The surface this binder covers is a patchwork of strands and loops, where charged, aromatic and aliphatic side chains lie close together. It belongs to a putative head tail adaptor, and the design is an 88-residue minibinder that meets it with three helices.

The target sequence: MNVNPGELNKRIEIKTFDKKTGESILVRKCWAKITNTSGKEIIKNNVDIESVESRFLVRYSVIPVTKNMEIHFRDMIFDIQYTNEYGYSKQYVEILATFKDWNSK

The starting design: SEEVRELRKIVSMLKNDLESLRLDAEIVNQPNFLKLLKLIKDGPTPATVKAMRAEVKQLIKEAKAELKEAKKELKKAEKEEKKKKKNN

In silico complex, binder last:
């Protein structure tokens, strides 16, 4: 997979859930390239929500990102399904995630 | 030119990469980071945190060097483009 310069321009947060406190805890805050792999757009207020998968390309980090974490992008929440790290040089990580819900503030 | 435009995109991406690493450092350097790490990693110790803090510092150093080199290449390409326009 080739990284296109200038396309990691979307700000995301990656969070995990602390069962003891009931809180979402920030794990990473980074720039990402976001690609919708389902070919469908996520539309707020649509009562018929379809399964949407997205790929998030982010810079490699020392902080592990694992499945069961969430990605927050704008007011959208995605469940992380898996991650793929490219090579031992560790420059970029691809995260596959599915749309879960809208952020209920 | 095409070369200048592509180099500008690379510089912009490397700036964002560096910011992402600096944000990682902010998280890793929090006093309670070990407590967070226990939620997401099996068997972390204070030595694990120390190693991660050292690694993120090294990654930032490398990202700064990459950005500096890319900026140098961009400036060179912009100067070359001006020479070509003047000579053509």

Every structure and outcome here is computed, and no binding was measured. Each step makes one or more substitutions in the incumbent, the best design so far, and they are carried forward only if the variant scores above it.

What does E19L+D24V+L39H do to the starting design?

Prediction: Binding is greatly reduced. On the binder's first helix, Glu19 forms a salt bridge with target Arg11 and a hydrogen bond to target Trp31, while Asp24 pairs likewise with target Arg28 and Ser61. Leu39, on the second helix, rests against target Asp18. The variant has no reliable placement, so its contacts are unknown. Leucine and valine cannot make those polar bonds, which is a likely cause, though the histidine may contribute.

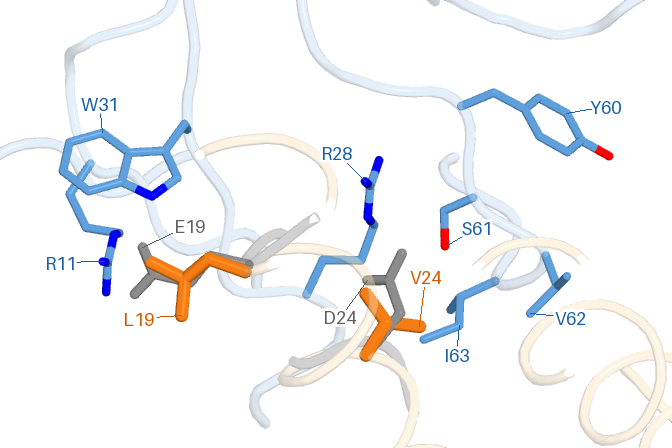
D24V and E19L overlaid on the earlier design's pose, with old side chains in gray, new ones in orange and target residues, including Arg11, Arg28, Trp31 and Ser61, in blue. Only one of the repeated predictions is pictured each time, with dashes for its possible hydrogen bonds; only those that persist from model to model count as bonds in the text.

How does M52F, on the third helix, fare?

Prediction: It scores below the incumbent. Binder Met52 lies against target Val62 and Ile63. Phenylalanine keeps Val62 but trades Ile63 for Pro64, which binder Leu37 stops touching. A rigid ring may fit this hydrophobic loop less comfortably than a flexible methionine.

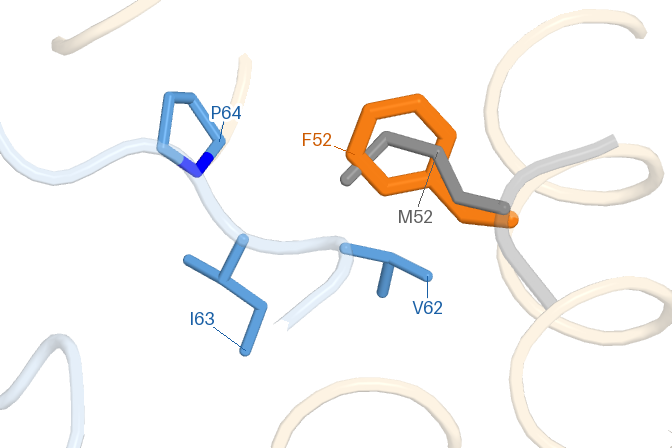
M52F beside target Val62, Ile63 and Pro64.

What about K9G+M52Y?

Prediction: Binding is reduced. Binder Lys9 leans on target Pro5 and makes a backbone-to-backbone hydrogen bond with Gly6, whereas glycine only grazes Gly6 and is also a poor helix former. Tyrosine repeats the phenylalanine's shift toward target Pro64, again at the expense of binder Leu37. Either substitution could be costly.

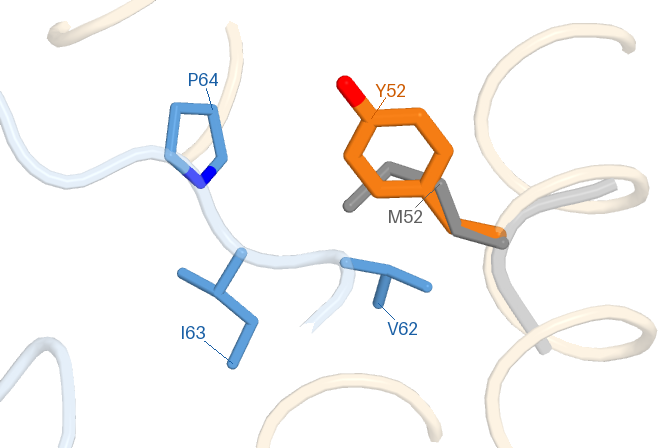
M52Y with target Val62, Ile63 and Pro64.

Where does M52V+L59W land?

Prediction: Far below the incumbent. Valine reaches target Val62 but no longer Ile63. Further along the third helix, tryptophan keeps the leucine's contact with target Tyr60 and adds Val62. Meanwhile binder Asp17 lets go of target Tyr92, and binder Ser20 loses its contact with target Cys30, suggesting that resizing these side chains unsettles the first helix.

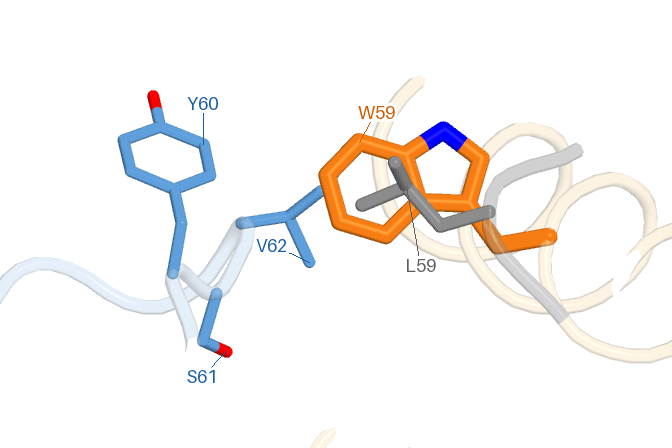
L59W next to target Tyr60, Ser61 and Val62.

What happens with A63Q?

Prediction: Binding is improved, and this variant becomes the incumbent. Binder Ala63, on the third helix, hardly reaches target Arg59. Glutamine is long enough to hydrogen-bond with it, and an amide oxygen is a natural partner for arginine. Binder Asp17 gives up its salt bridge to the same residue, so the exchange appears worthwhile.

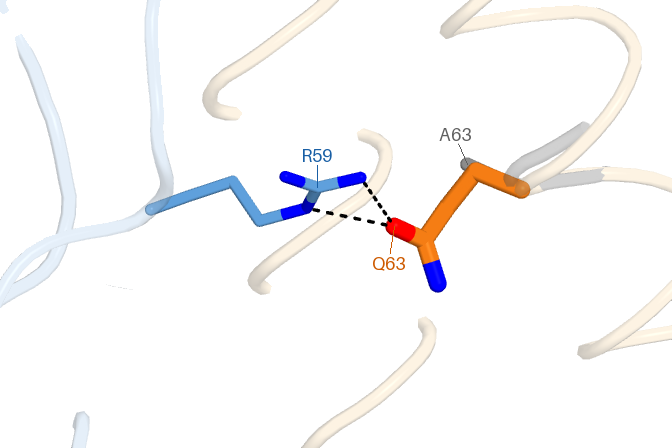
A63Q and target Arg59.

How does E19D+L23S compare?

Prediction: It scores above the incumbent, and both substitutions stay. Aspartate preserves the salt bridge to target Arg11, along with the hydrogen bond and packing against Trp31. Serine, a turn further along, touches target Lys29 as leucine did. The contacts do not explain the gain, although a shorter acid has less flexibility to lose and serine may suit a charged neighbour.

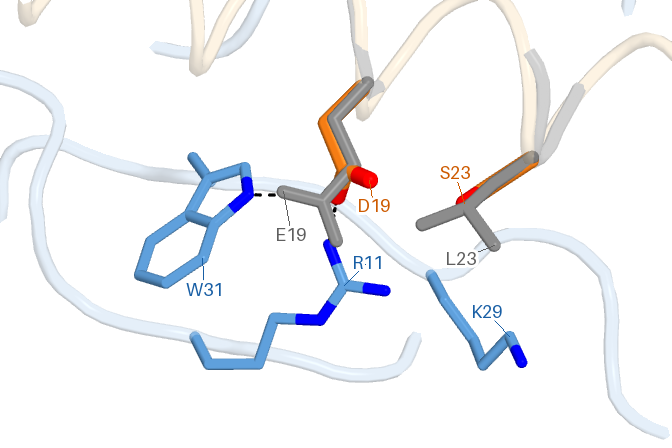
E19D and L23S with target Arg11, Lys29 and Trp31.

What comes of I10V+L21Y+L39Y?

Prediction: Binding is reduced. Shortening binder Ile10 loses its steady contact with target Pro5. Both tyrosines keep the leucines' partners and add hydrogen bonds, Tyr21 to target Arg59 and Tyr39 to target Asp18, with Tyr39 also reaching Ile25. But the binder's Asp17, Leu37 and Ile40 lose packing against target Tyr92, Pro64 and Thr16 respectively. The new polar bonds may not repay that loss.

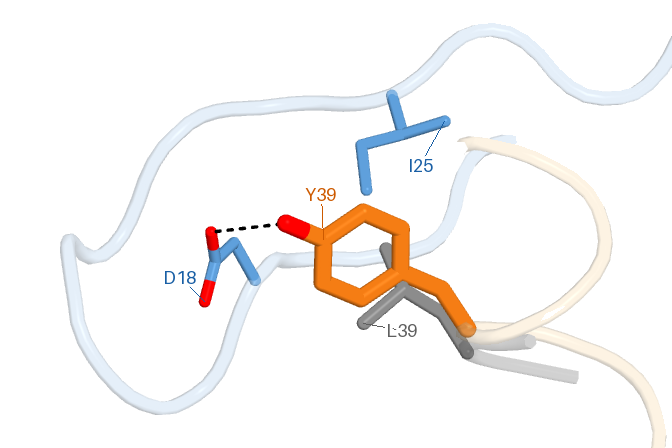
L39Y beside target Asp18 and Ile25.

What is the effect of E6V?

Prediction: Binding is essentially unchanged, so the incumbent stays. Near the start of the binder's first helix, glutamate and valine alike only brush target Pro5, which probably leaves little to gain or lose.

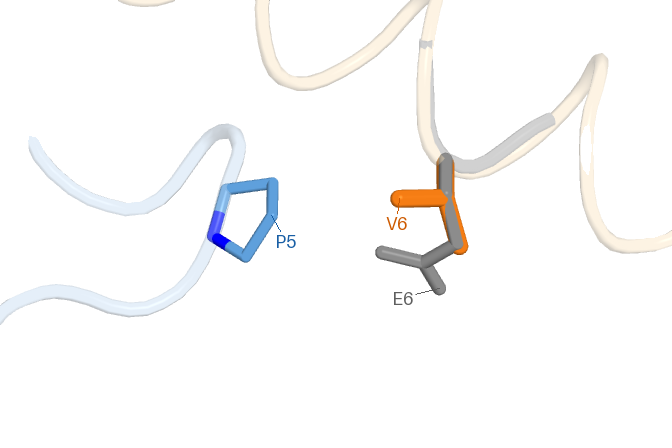
E6V near target Pro5.

And N16M+S20E?

Prediction: The pair scores below the incumbent. Binder Asn16 and Ser20 hydrogen-bond to the target backbone at Leu8 and Trp31 respectively, and both bonds disappear. Methionine still touches Trp31, and glutamate gains a salt bridge with target Arg28, but binder Asp17 loses target Tyr92. Small polar side chains seem better suited to this close approach to the backbone.

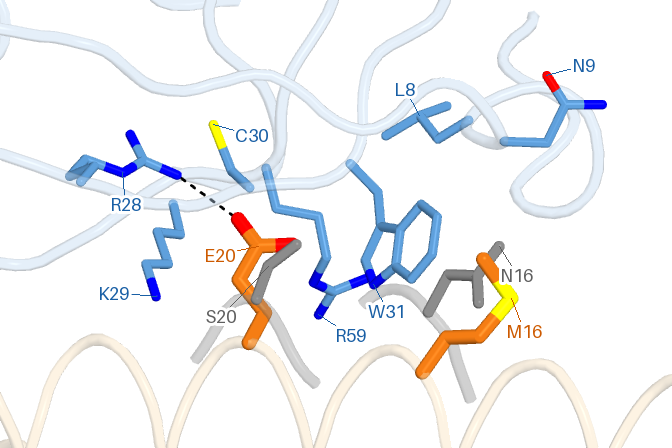
S20E and N16M among target Leu8, Arg28, Cys30 and Trp31.

What does F33A+Q63N bring?

Prediction: Binding is reduced. Binder Phe33, on the second helix, only skims target Ile63, and alanine makes no lasting contact. Asparagine has the same amide as binder Gln63 but is one carbon shorter, and the hydrogen bond to target Arg59 vanishes. Insufficient reach is a plausible explanation, though the alanine could share the cost.

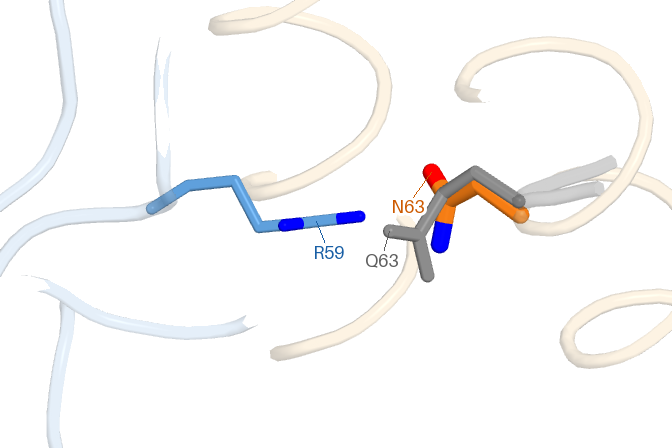
Q63N and target Arg59.

How does the design respond to D17E+L37F+I40F?

Prediction: Binding is sharply reduced. Glutamate keeps the hydrogen bond to target Tyr92, forms a salt bridge with Arg59 and reaches Leu8. On the second helix, however, Phe37 loses the leucine's contact with target Pro64, and Phe40 keeps Pro64 and Met69 but loses Thr16. The rings may be too bulky for a patch that aliphatic side chains fit.

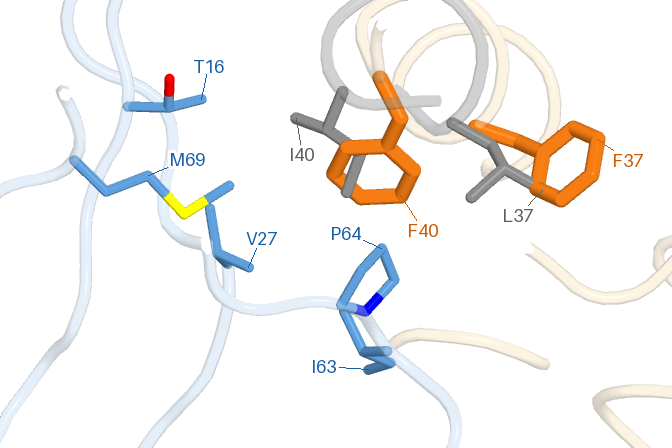
I40F and L37F with target Thr16, Pro64 and Met69.

What does F33I do on its own?

Prediction: It scores about level with the incumbent and is not kept. Isoleucine has no steady target contact, but the phenylalanine was only just touching target Ile63. Binder Leu37 loses target Pro64 while binder Lys41 picks it up, as also happened with F33A+Q63N. That hints that the asparagine was the costlier half of that pair.

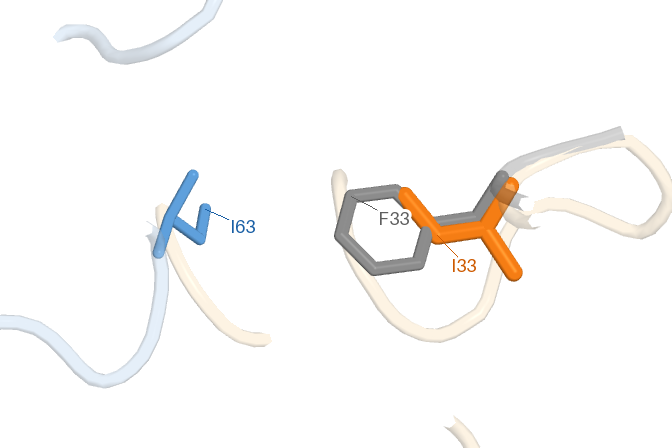
F33I near target Ile63.

Where does D17E+D19N+I40M finish?

Prediction: Below the incumbent. Binder Glu17 again bridges to target Arg59. Asn19 hydrogen-bonds to target Arg11 and Trp31 but, being neutral, cannot keep the salt bridge. Met40 holds target Pro64 and Met69, exchanging Thr16 for Val27 and Ile63. The missing charge and the altered packing are both candidate causes.

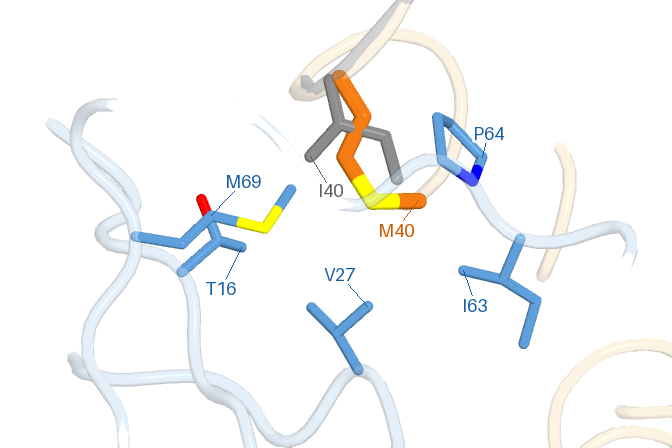
I40M among target Thr16, Val27, Ile63, Pro64 and Met69.

What follows from K9F+V56A?

Prediction: Binding is about the same, and neither substitution is kept. Binder Lys9 has only a glancing contact with target Pro5 and Gly6 in the incumbent, while phenylalanine lies against both and Glu7. Alanine, on the third helix, still touches target Val62 as valine did. Binder Asp24 and Leu37 lose packing against target Ile63 and Pro64, so gains and losses may cancel.

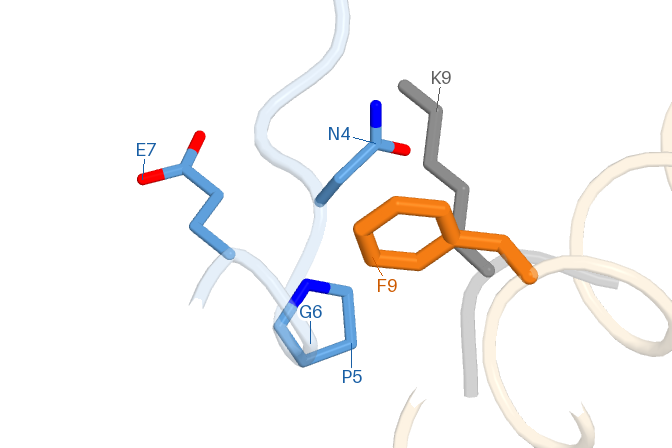
K9F along target Asn4, Pro5, Gly6 and Glu7.

How does E6M+D17H+L59I turn out?

Prediction: Binding is improved, and all three substitutions enter the incumbent. Methionine settles against target Pro5, which glutamate only brushed. Histidine retains the aspartate's hydrogen bond to target Tyr92 and its packing against Arg59 and Tyr92, and adds Leu8. Isoleucine touches target Tyr60 just as leucine did, and binder Met13 gains target Glu7. Fuller coverage of the target's N-terminal loop may explain the result, but no single substitution can be credited.

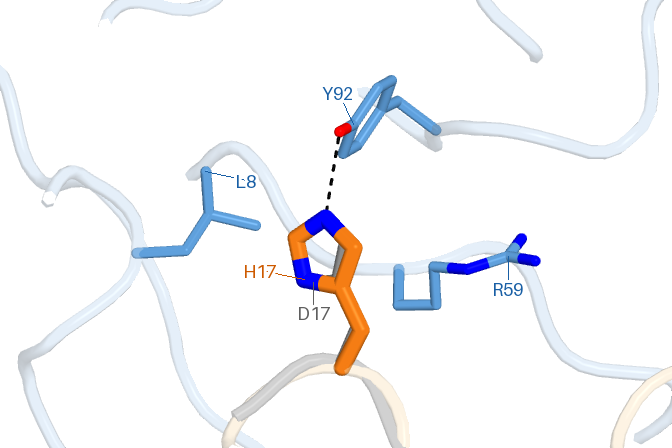
D17H with target Leu8, Arg59 and Tyr92.

What happens under L21F+D24N?

Prediction: The variant scores far below the incumbent. Phenylalanine touches target Ser61 in place of the leucine's Arg59. Asparagine loses the aspartate's salt bridge to target Arg28, its hydrogen bond to Ser61 and its contact with Ile63, bonding to the Lys29 backbone instead. Contacts along the target's N-terminal loop shift too. Both variants that remove binder Asp24 fare very badly, suggesting its charge matters, though neither changes it alone.

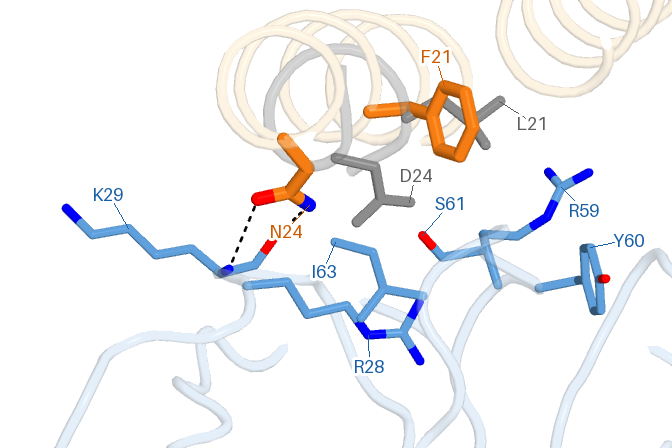
D24N and L21F with target Arg28, Lys29, Arg59 and Ser61.

What is the outcome of N16H+D19E+I59L?

Prediction: Binding is reduced. Binder His16 keeps the asparagine's backbone bond to target Leu8 and its contact with Trp31. The other two substitutions restore starting residues, with Glu19 still engaging target Arg11 and Trp31, and Leu59 still on Tyr60. Binder Met13 loses target Glu7, but such similar contacts offer little explanation.

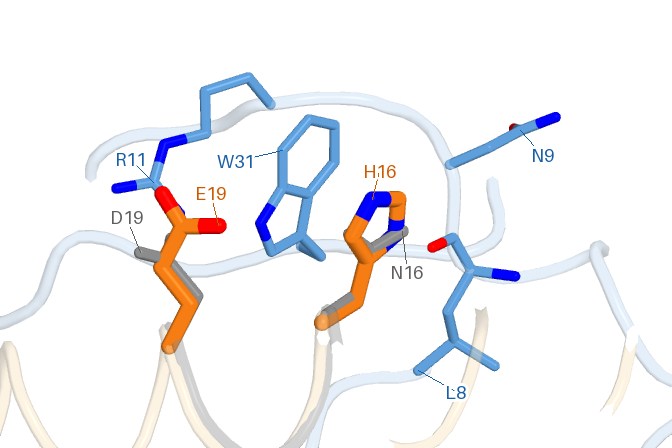
N16H and D19E near target Leu8, Asn9, Arg11 and Trp31.

How does I40S compare with the incumbent?

Prediction: It scores far below it. Binder Ile40 nestles against target Thr16, Pro64 and Met69, and the small, polar serine holds none of them. The binder's distant Lys9 and Ile10 also lose target Pro5, and its Met13 loses target Val3. As only one residue changes, this is good evidence that hydrophobic packing here helps position the whole modelled binder.

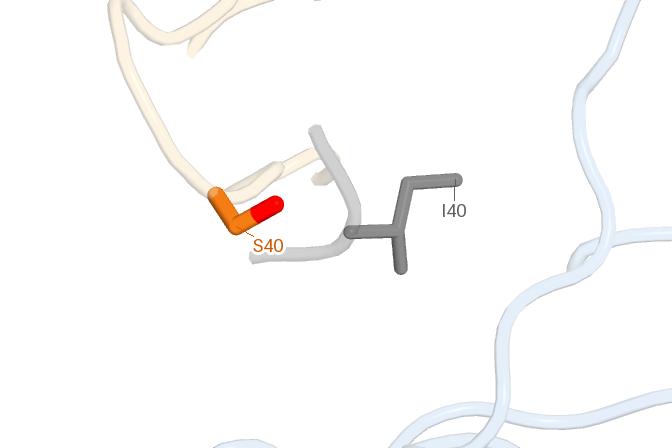
I40S, with the previous binder overlaid on the new pose and no target residues drawn.

What does N16V+L39M+I59R do?

Prediction: Binding is reduced. Binder Val16 touches target Leu8 and Trp31 but cannot make the asparagine's hydrogen bond. Met39 keeps target Asp18 and adds Ile25. Binder Arg59 stays against target Tyr60 while bringing its positive charge close to target Lys90, and contacts with the target's N-terminal loop thin out. The lost bond and the repulsion could both contribute.

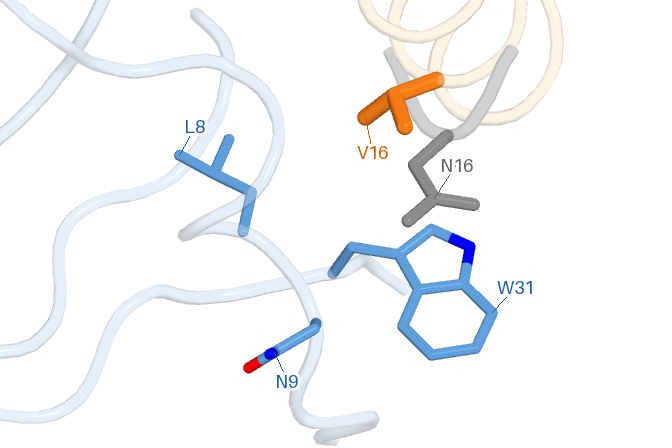
N16V beside target Leu8, Asn9 and Trp31.

The best design overall carries E6M+D17H+E19D+L23S+L59I+A63Q. It scores far above the starting design, with a confidently predicted interface.

The final sequence: SEEVRMLRKIVSMLKNHLDSLRSDAEIVNQPNFLKLLKLIKDGPTPATVKAMRAEVKQIIKEQKAELKEAKKELKKAEKEEKKKKKNN

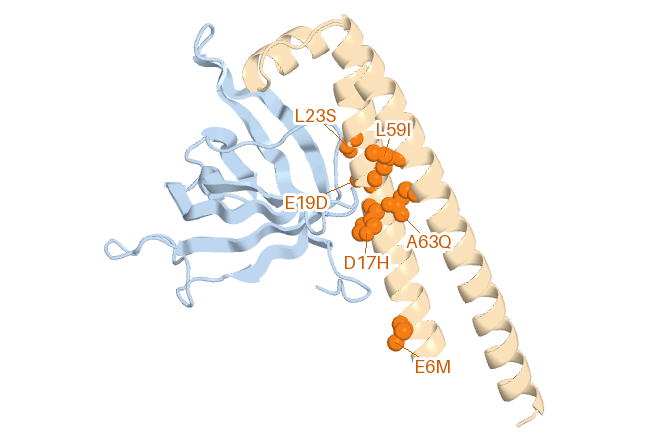
The whole final complex, with the target in pale blue, the binder in pale orange and side chains that differ from the start as orange spheres.

For this target, the predictions favor a first helix with compact polar groups along its middle. Binder positions 19 and 24 do best with aspartates, facing target Arg11 and Arg28, while Asn16 and Ser20 bond to the target backbone. The best design also places His17 against target Tyr92, Ser23 by target Lys29, and Met6, Ile10 and Met13 over target Pro5, though these preferences were tested only in combination or, for Met13, not at all.

On the other helices, the clearest preferences are for Ile40 against target Thr16, Pro64 and Met69, Met52 against target Val62, and Gln63 reaching target Arg59. An aliphatic residue at binder position 59 suits target Tyr60, while positions 9 and 33 appear to allow some variation.

The predictions argue against a small polar residue at binder position 40 and an aromatic ring at 52. More tentatively, they discourage rings at 21, 37 and 40, neutralizing either aspartate, shortening Gln63 and placing a positive charge near target Lys90. Extra salt bridges appear in several lower-scoring variants, so a new bond deserves to be weighed against the contacts it displaces.